# Reshaping an antibody interface against a GIY-YIG protein

The target was a GIY-YIG domain-containing protein from Alphaproteobacteria, possibly a single domain of it. All structures and binding effects here were computed; none were measured.

Target sequence: MRQFYVYILAKHRHGALYIGVTNDLIRRVYEHREGLAPGFTKWQGIKQLVYYEQHATAATAIQREKTMKGWPRAWKIQTIEELNPTWTDLYEEICR

Starting antibody Fv: VH: EVQLQESGTELVKPGASVKISCKASGYISSENLAHWVKQRPEQGLEWIGYILEEAGETKYNEKFKVKATLTADQSSSTAYMQLNSLTSEDSAVYFCKREDLFDSAIDYWGQGTTLTVSS VL: DIELTQSPSSLSASLGGKVTITCKASQDVSGNIGWYQHKPGKGPRLLIHYATNLLPGIPSRFRGSGSGRDYSFSISNLEGGDIATYYCLQDYDGDTFGGGTKLEIK

A model of the two together, with the target as the first chain:
Amino acid sequence: MRQFYVYILAKHRHGALYIGVTNDLIRRVYEHREGLAPGFTKWQGIKQLVYYEQHATAATAIQREKTMKGWPRAWKIQTIEELNPTWTDLYEEICR
Amino acid sequence: EVQLQESGTELVKPGASVKISCKASGYISSENLAHWVKQRPEQGLEWIGYILEEAGETKYNEKFKVKATLTADQSSSTAYMQLNSLTSEDSAVYFCKREDLFDSAIDYWGQGTTLTVSS
Amino acid sequence: DIELTQSPSSLSASLGGKVTITCKASQDVSGNIGWYQHKPGKGPRLLIHYATNLLPGIPSRFRGSGSGRDYSFSISNLEGGDIATYYCLQDYDGDTFGGGTKLEIK
């Protein structure tokens, strides 16, 4: 059964944020961390996985990501801190 | 560099079906959306729908929900659109567009497939 | 479905001039507006994404603005190469193109 993820990367606690969608969270975050994808996160050094949520369909994940991109920064931070109050890089946890 | 190769020009009879393809070459993320867009003279561009190539999930413009069926073959990096019960209103240029789900600013367009429906 | 009302449907302007195209959505699209340039015989070209962000290689004389339901696109210092049809696109919920604006330069 395929799962989709909306995720947030951060440069550091309360730093620059990137919101994305994927169906393979481990691979996608690895690509960001290793600088293998061109674009904003590579040039800004935004590599730490600080938030993710699961969706059953691509359509709901895509809509959610677009909604979250339109949020005030404070709402994005609140969402991160509800799951991850210490802004711990979650990458190692998802790889277990 | 990514290039999209659409199927060639098609001349078909009313009532028939046609299946047009969009093959990507070069590096493209496996998490890409393959969109289809219709252009008729004086009508501008109309979005038909997308398919998420890796997962097969689709979303359609309600206008095209019965007319079009979107499929994909991830192993060949090819997206397909089947158009059913063709009429003269279906005569148009059909573009495919590939959008990276990771970065929506990265999109690639084919040169279009011209479909002519005539008796 | 979200509707886009693009105005005007055609424009005629002089070299070196400025034009403005507007795009109004039937509901708030939270900045999810792209602007495309389309020339005959070629695929459409994305110029601006997320309402205001120029794609790499697009000159700064192209500009996007707006929020909510109301969006604008302008071209300054018009050049002959700008002759094209321009479209707004919302991609907030599915995709919808505006009706297009044909630009002619005299």

Numbering runs sequentially along each chain. Initially, heavy Glu31 and Glu54 paired with target arginines, while heavy Leu101 and Phe102 lay against target Val21 and Tyr18, respectively. The light chain met the helix bearing target Lys66. Each design was built on, and compared with, the best so far: the incumbent.

## Design 1

Serine went in place of light Asp95, in CDR-L3, which had no stable target contact. The prediction flagged this as possibly neutral for affinity, and the incumbent stayed. Serine made no contact either.

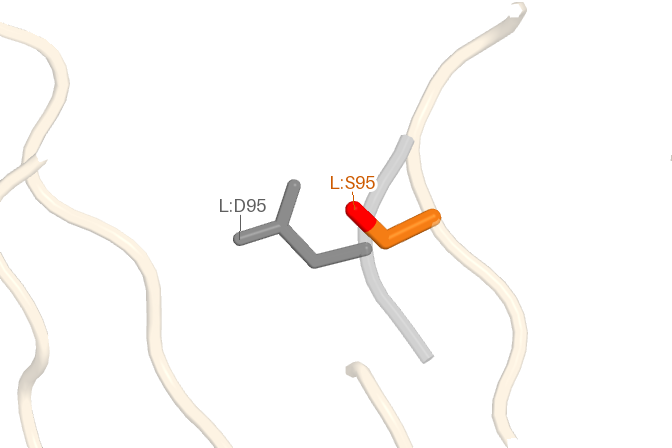
Serine (new, orange) replaces light Asp95 (old, gray), with no target residues (otherwise blue) near enough to draw. Only one of the repeated predictions is pictured each time, with dashes for its possible hydrogen bonds; the text counts only contacts that most of the models share.

## Design 2

The heavy chain took aspartate in place of Tyr50, glutamine in place of Glu54 and tryptophan in place of Phe102. Tyr50 had grazed target Ala59 and Ile62, Glu54 had paired with target Arg2 and Arg27, and Phe102 had touched target Tyr18, Arg28, His32 and Ala37.

Predicted affinity decreased, and the mutations were dropped. No reliable binding orientation emerged, leaving the cause unclear.

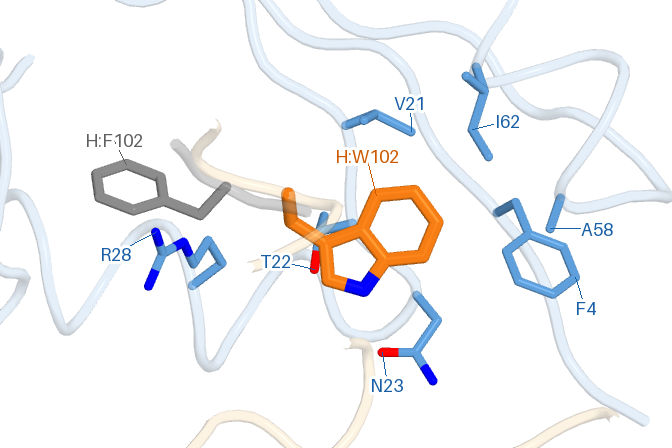
Tryptophan replaces heavy Phe102, shown with target Phe4, Val21 and Arg28.

## Design 3

Valine went in place of heavy Ala55, a CDR-H2 residue resting on target Phe4. With this mutation, affinity was expected to increase, and it became the incumbent. Valine also reached target Arg2; the added nonpolar surface probably outweighed the loss of heavy Glu54's salt bridge to that arginine.

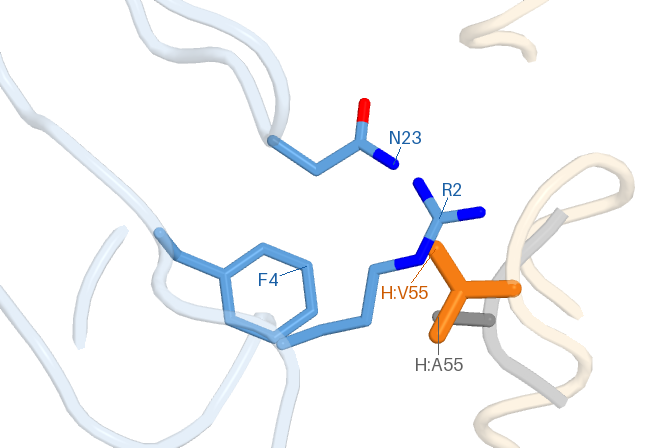
Valine replaces heavy Ala55 beside target Arg2, Phe4 and Asn23.

## Design 4

Tryptophan went in place of heavy Leu52, which only brushed target Phe4 and Ala58. The predicted call was greatly enhanced binding, and the mutation was kept. The broad indole ring spanned target Phe4, Val21, Thr22, Ala58 and Ile62, apparently covering a largely hydrophobic patch that leucine had underfilled.

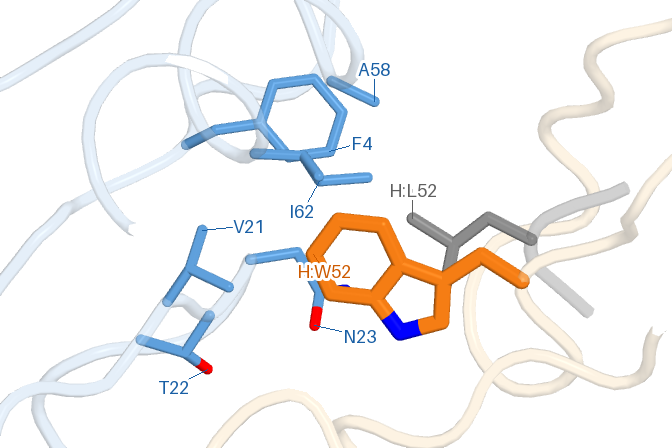
Tryptophan replaces heavy Leu52 among target Phe4, Val21, Thr22, Ala58 and Ile62.

## Design 5

Lysine went in place of heavy Leu101, which nestled against target Val21 and Ile62 from CDR-H3. This pushed predicted binding sharply downward and was discarded. Lysine touched target Tyr18 and paired with target Glu65, but that seemingly could not repay the lost hydrophobic packing. Light Asp91 also lost its salt bridge to target Lys66.

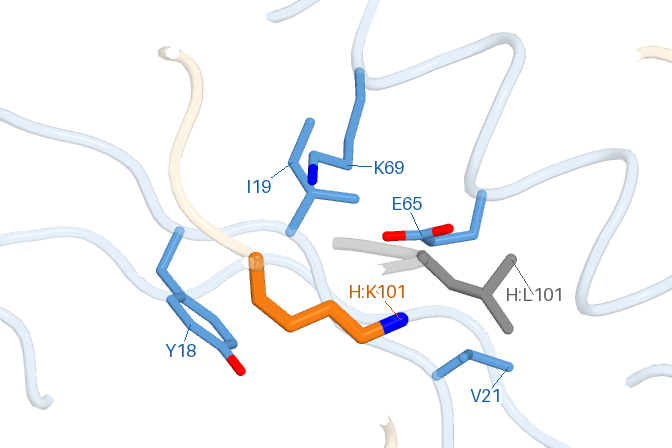
Lysine replaces heavy Leu101 near target Tyr18, Val21 and Glu65, with the old binder overlaid on the new pose.

## Design 6

Isoleucine went in place of heavy Glu31, methionine in place of heavy Glu99 and asparagine in place of light Tyr92. The glutamates had paired with target Arg28 and Lys66, respectively; the tyrosine had touched target Gln63 and Thr67.

The model flagged a possible large affinity loss, and the incumbent stood. Only asparagine still reached the target, faintly, at Lys66. Removing two salt bridges plausibly hurt, though no mutation was isolated.

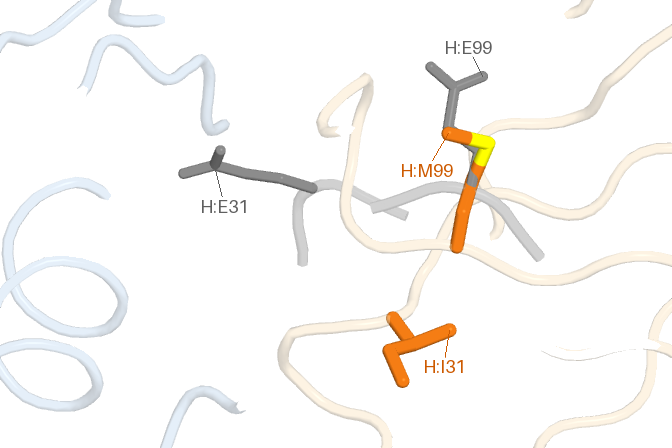
Isoleucine and methionine replace heavy Glu31 and Glu99, with the old binder overlaid on the new pose and no target residue nearby.

## Design 7

The heavy chain took leucine in place of Tyr27, tyrosine in place of Ser30 and asparagine in place of Asp103. The old residues had, respectively, touched target Pro38, hydrogen-bonded to target Arg27 and skimmed target Tyr18 and Lys69.

Computed affinity fell, so none was retained. The new tyrosine leaned on target Arg28, perhaps too little compensation for the other two positions losing contact.

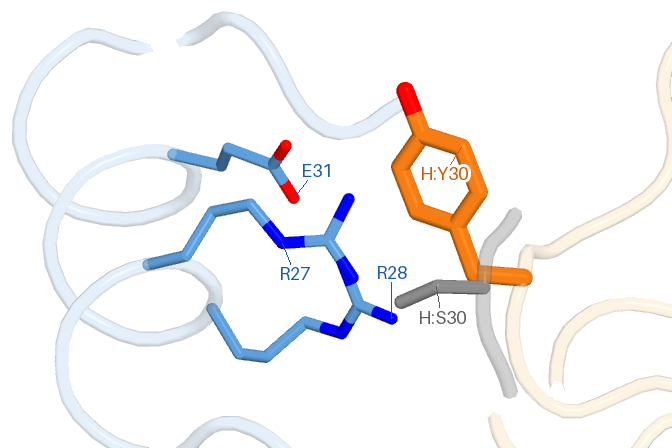
Tyrosine replaces heavy Ser30 near target Arg27, Arg28 and Glu31.

## Design 8

Asparagine went in place of heavy Ser30, which bonded to target Arg27, and glutamine in place of heavy Leu101, which contacted target Val21 and Ile62. With both, affinity was expected to drop steeply, and the incumbent remained. Asparagine bonded to target Arg28, while glutamine shifted to target Tyr18. As with lysine, a polar residue had abandoned leucine's hydrophobic partners, the likelier cause.

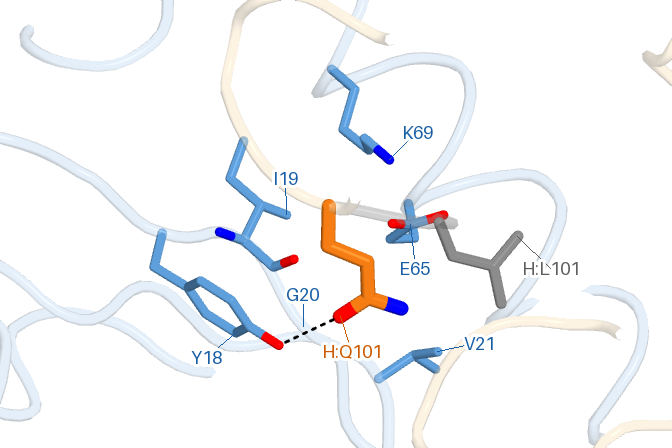
Glutamine replaces heavy Leu101 near target Tyr18, Val21 and Glu65, with the old binder overlaid on the new pose.

## Design 9

Arginine went in place of heavy Ser104, which had no lasting contact, and phenylalanine in place of light Tyr92, which touched target Gln63 and hydrogen-bonded to target Thr67. The predicted call was enhanced binding, and both were carried forward.

Arginine formed a salt bridge with target Glu65, despite lying near the like charges of target Lys66 and Lys69. Phenylalanine lay against target Gln63 and Lys66. Either mutation could have supplied the gain.

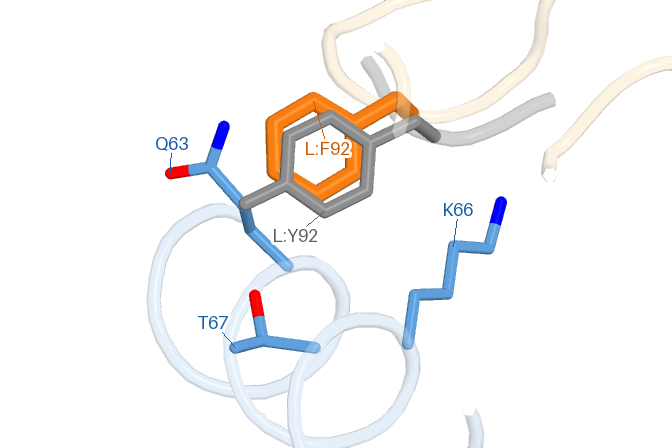
Phenylalanine replaces light Tyr92 beside target Gln63, Lys66 and Thr67.

## Design 10

Arginine went in place of heavy Asp100, which made no stable contact, and leucine in place of heavy Phe102, which touched target Arg28, His32, Ala37 and Pro38. Predicted binding basically went nowhere, and neither was kept. Arginine found no partner. Leucine preserved the backbone hydrogen bond to target Tyr18 and the packing on target Arg28 and Ala37, suggesting the ring was dispensable.

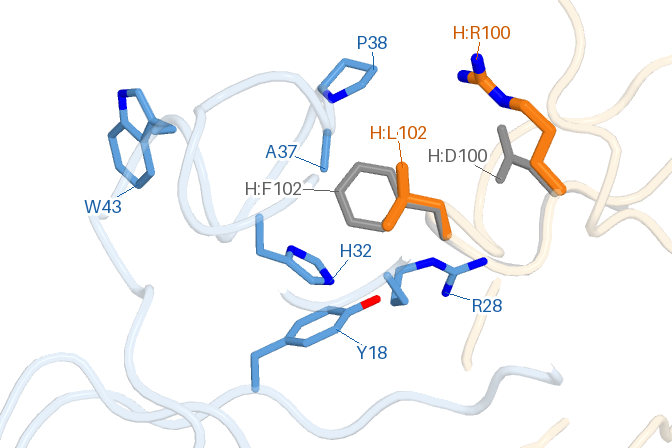
Leucine and arginine replace heavy Phe102 and Asp100, shown with target Tyr18, Arg28 and Ala37.

## Design 11

Histidine alone went in place of heavy Phe102, amid those same target residues. It was flagged as a possible wash for affinity, leaving the incumbent unchanged. Histidine kept the bond to target Tyr18 and added hydrogen bonds to target Arg28 and Glu31, perhaps offsetting its reduced packing.

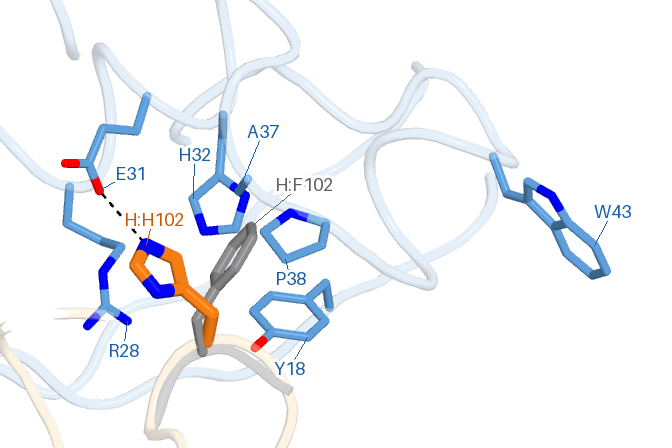
Histidine replaces heavy Phe102 among target Tyr18, Arg28, Glu31 and Ala37.

## Design 12

Glutamate went in place of heavy Asp100, which lacked a target partner. Modelled affinity was roughly maintained, and the incumbent held. The longer acid still made no persistent contact.

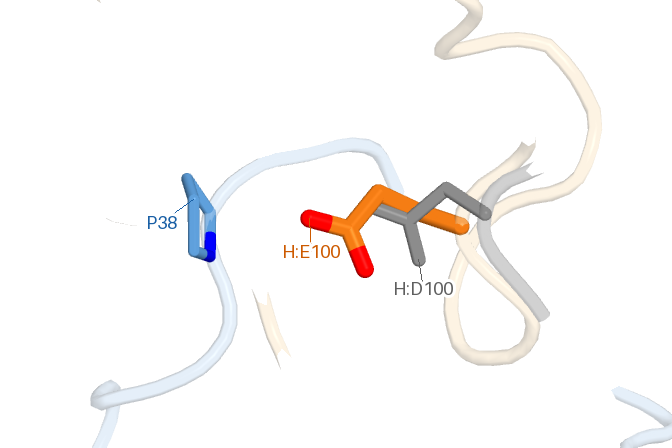
Glutamate replaces heavy Asp100, shown with target Pro38.

## Design 13

Threonine went in place of heavy Ser30, serine in place of heavy Tyr50 and glycine in place of light Asn32. The old residues had met target Arg27 (faintly), Ile62 and Lys66, respectively.

With all three, affinity was expected to stay put, and none was adopted. Threonine only grazed the target, while serine and glycine lost contact, suggesting these interactions were minor or compensated elsewhere.

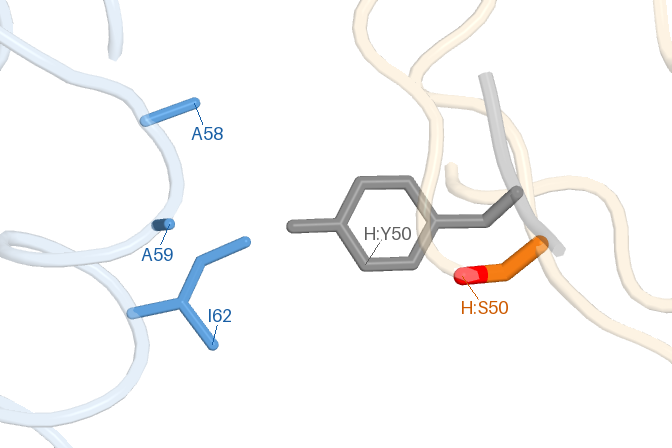
Serine replaces heavy Tyr50 near target Ala58, Ala59 and Ile62.

## Design 14

The heavy chain took glutamate in place of both Asp100 and Asp107, neither in stable contact, and histidine in place of Phe102, which lay against target Arg28, His32, Ala37 and Pro38. The predicted call was stronger binding, making this the incumbent.

Histidine hydrogen-bonded to the backbone of target Pro38, and heavy Asp103 to that of target Phe40. Neither glutamate engaged the target. The mutations at 100 and 102 had each been neutral alone, so the gain may have come from Glu107 or the combination; contacts did not settle it.

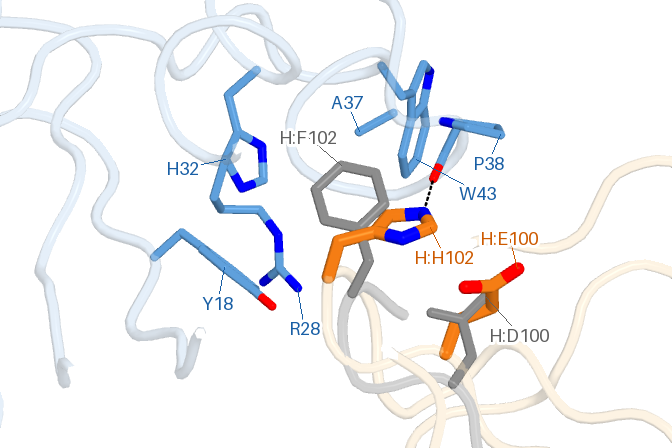
Histidine and glutamate replace heavy Phe102 and Asp100, shown with target Tyr18, Arg28 and Pro38.

## Design 15

Leucine went in place of heavy Trp52, aspartate in place of heavy Val55 and tyrosine in place of light Phe92. The heavy pair had covered the patch around target Phe4, and phenylalanine had touched target Lys66.

Together they drove predicted binding far downward and were rejected. Leucine and aspartate reached only target Phe4, and tyrosine kept just a backbone bond to target Gln63. Undoing the tryptophan's coverage probably contributed heavily.

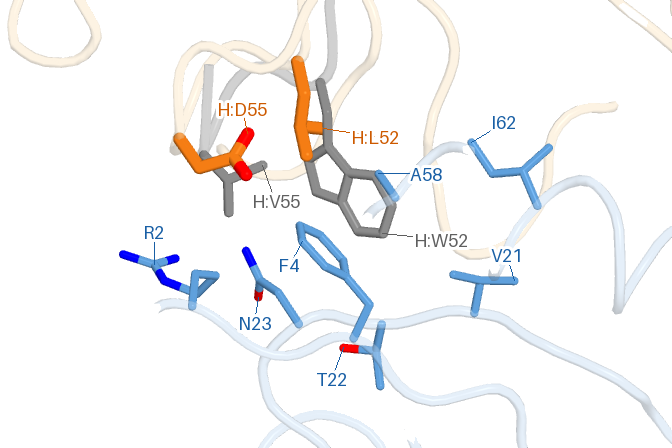
Leucine and aspartate replace heavy Trp52 and Val55 near target Phe4, Val21 and Ile62.

## Design 16

Asparagine went in place of heavy Glu31, the CDR-H1 residue that paired with target Arg27 and Arg28 and hydrogen-bonded to target Thr22 and Asn23. The prediction flagged a possible major affinity loss, and glutamate stayed. Asparagine bonded to target Val21's backbone and touched target Arg28 but, like isoleucine earlier, offered no negative charge, the probable deficit.

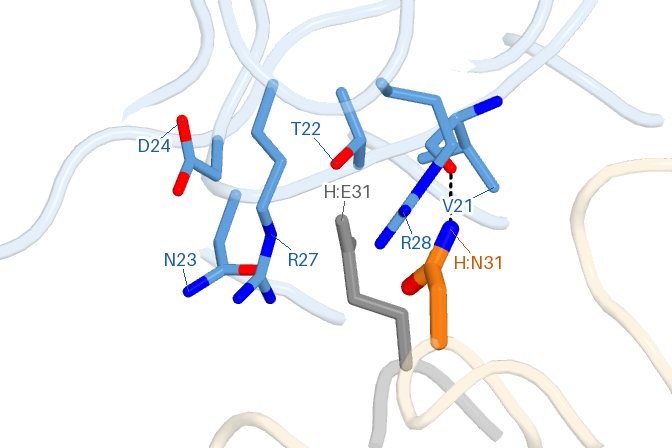
Asparagine replaces heavy Glu31 near target Val21, Thr22, Arg27 and Arg28.

## Design 17

Histidine went in place of heavy Val55, which touched target Arg2, Phe4 and Asn23, and tryptophan in place of heavy Glu57, which touched target Phe4 and Ala58. Predicted affinity decreased greatly, and both were dropped. Histidine lost target Asn23, tryptophan lost target Phe4, and heavy Trp52 slipped off target Val21. The bulkier pair may have crowded the patch.

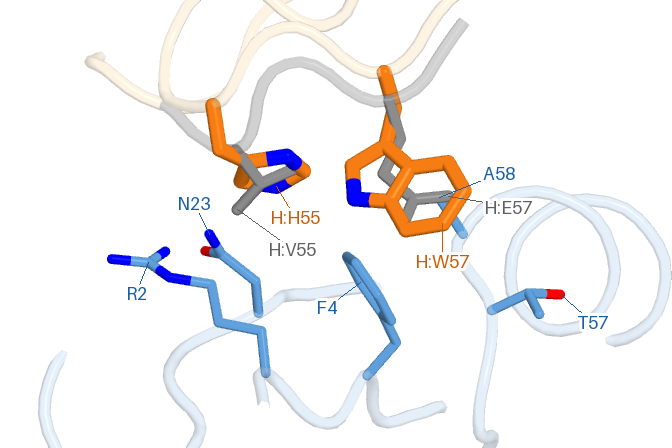
Histidine and tryptophan replace heavy Val55 and Glu57 beside target Arg2, Phe4 and Ala58.

## Design 18

Isoleucine went in place of heavy Leu33, which rested on target Ile62, and leucine in place of heavy Asp103, which bonded to target Phe40's backbone. With these, affinity was expected to fall sharply, and the incumbent survived. Isoleucine scarcely reached target Ile62. Leucine touched target Pro38, but its side chain could not hydrogen-bond, and heavy His102 lost its hold on that proline. Either mutation could have been responsible.

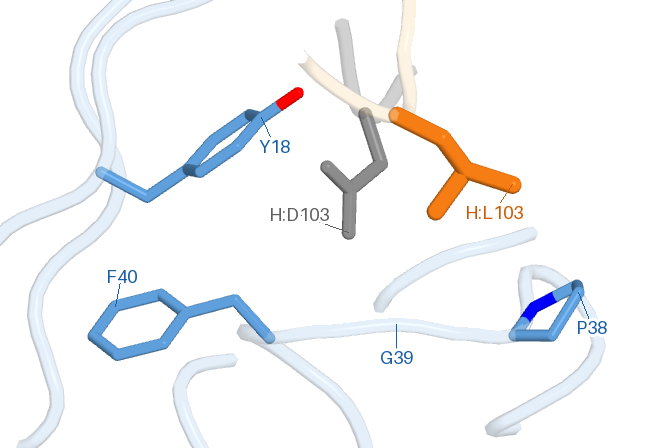
Leucine replaces heavy Asp103 near target Pro38, Gly39 and Phe40.

## What the predictions favored

Design 14 was the overall best, with a confidently modelled interface and far stronger predicted binding than the start. It carried heavy Trp52, Val55, Glu100, His102, Arg104 and Glu107, plus light Phe92.

Its sequence: VH: EVQLQESGTELVKPGASVKISCKASGYISSENLAHWVKQRPEQGLEWIGYIWEEVGETKYNEKFKVKATLTADQSSSTAYMQLNSLTSEDSAVYFCKREELHDRAIEYWGQGTTLTVSS VL: DIELTQSPSSLSASLGGKVTITCKASQDVSGNIGWYQHKPGKGPRLLIHYATNLLPGIPSRFRGSGSGRDYSFSISNLEGGDIATYYCLQDFDGDTFGGGTKLEIK

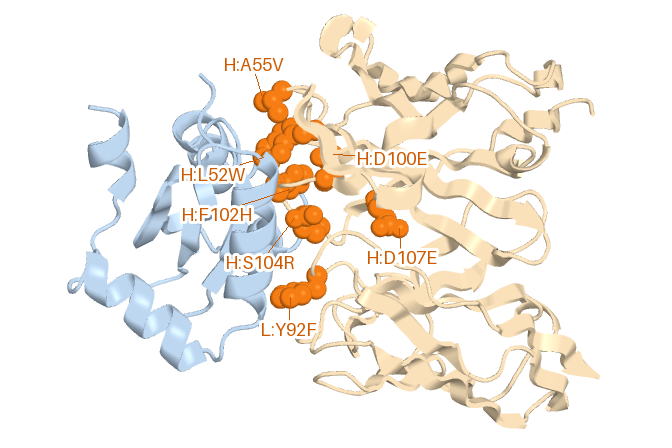
The complex shows the target in pale blue, the binder in pale orange and mutated side chains as orange spheres.

The predictions favored hydrophobic coverage around target Phe4, Val21 and Ile62, with a large aromatic at heavy 52, compact valine at 55 and leucine at 101. They also favored glutamate at heavy 31, facing target Arg27 and Arg28. Heavy 102 accepted phenylalanine, leucine or histidine, each keeping its backbone bond to target Tyr18.

Less certainly, they supported heavy Leu33 on target Ile62, heavy Asp103 at target Phe40's backbone, heavy Arg104 opposite target Glu65, and light Asp91 and Phe92 at target Lys66. They argued against neutralizing heavy 31, making heavy 101 polar, shrinking heavy 52 or enlarging heavy 55 and 57 together.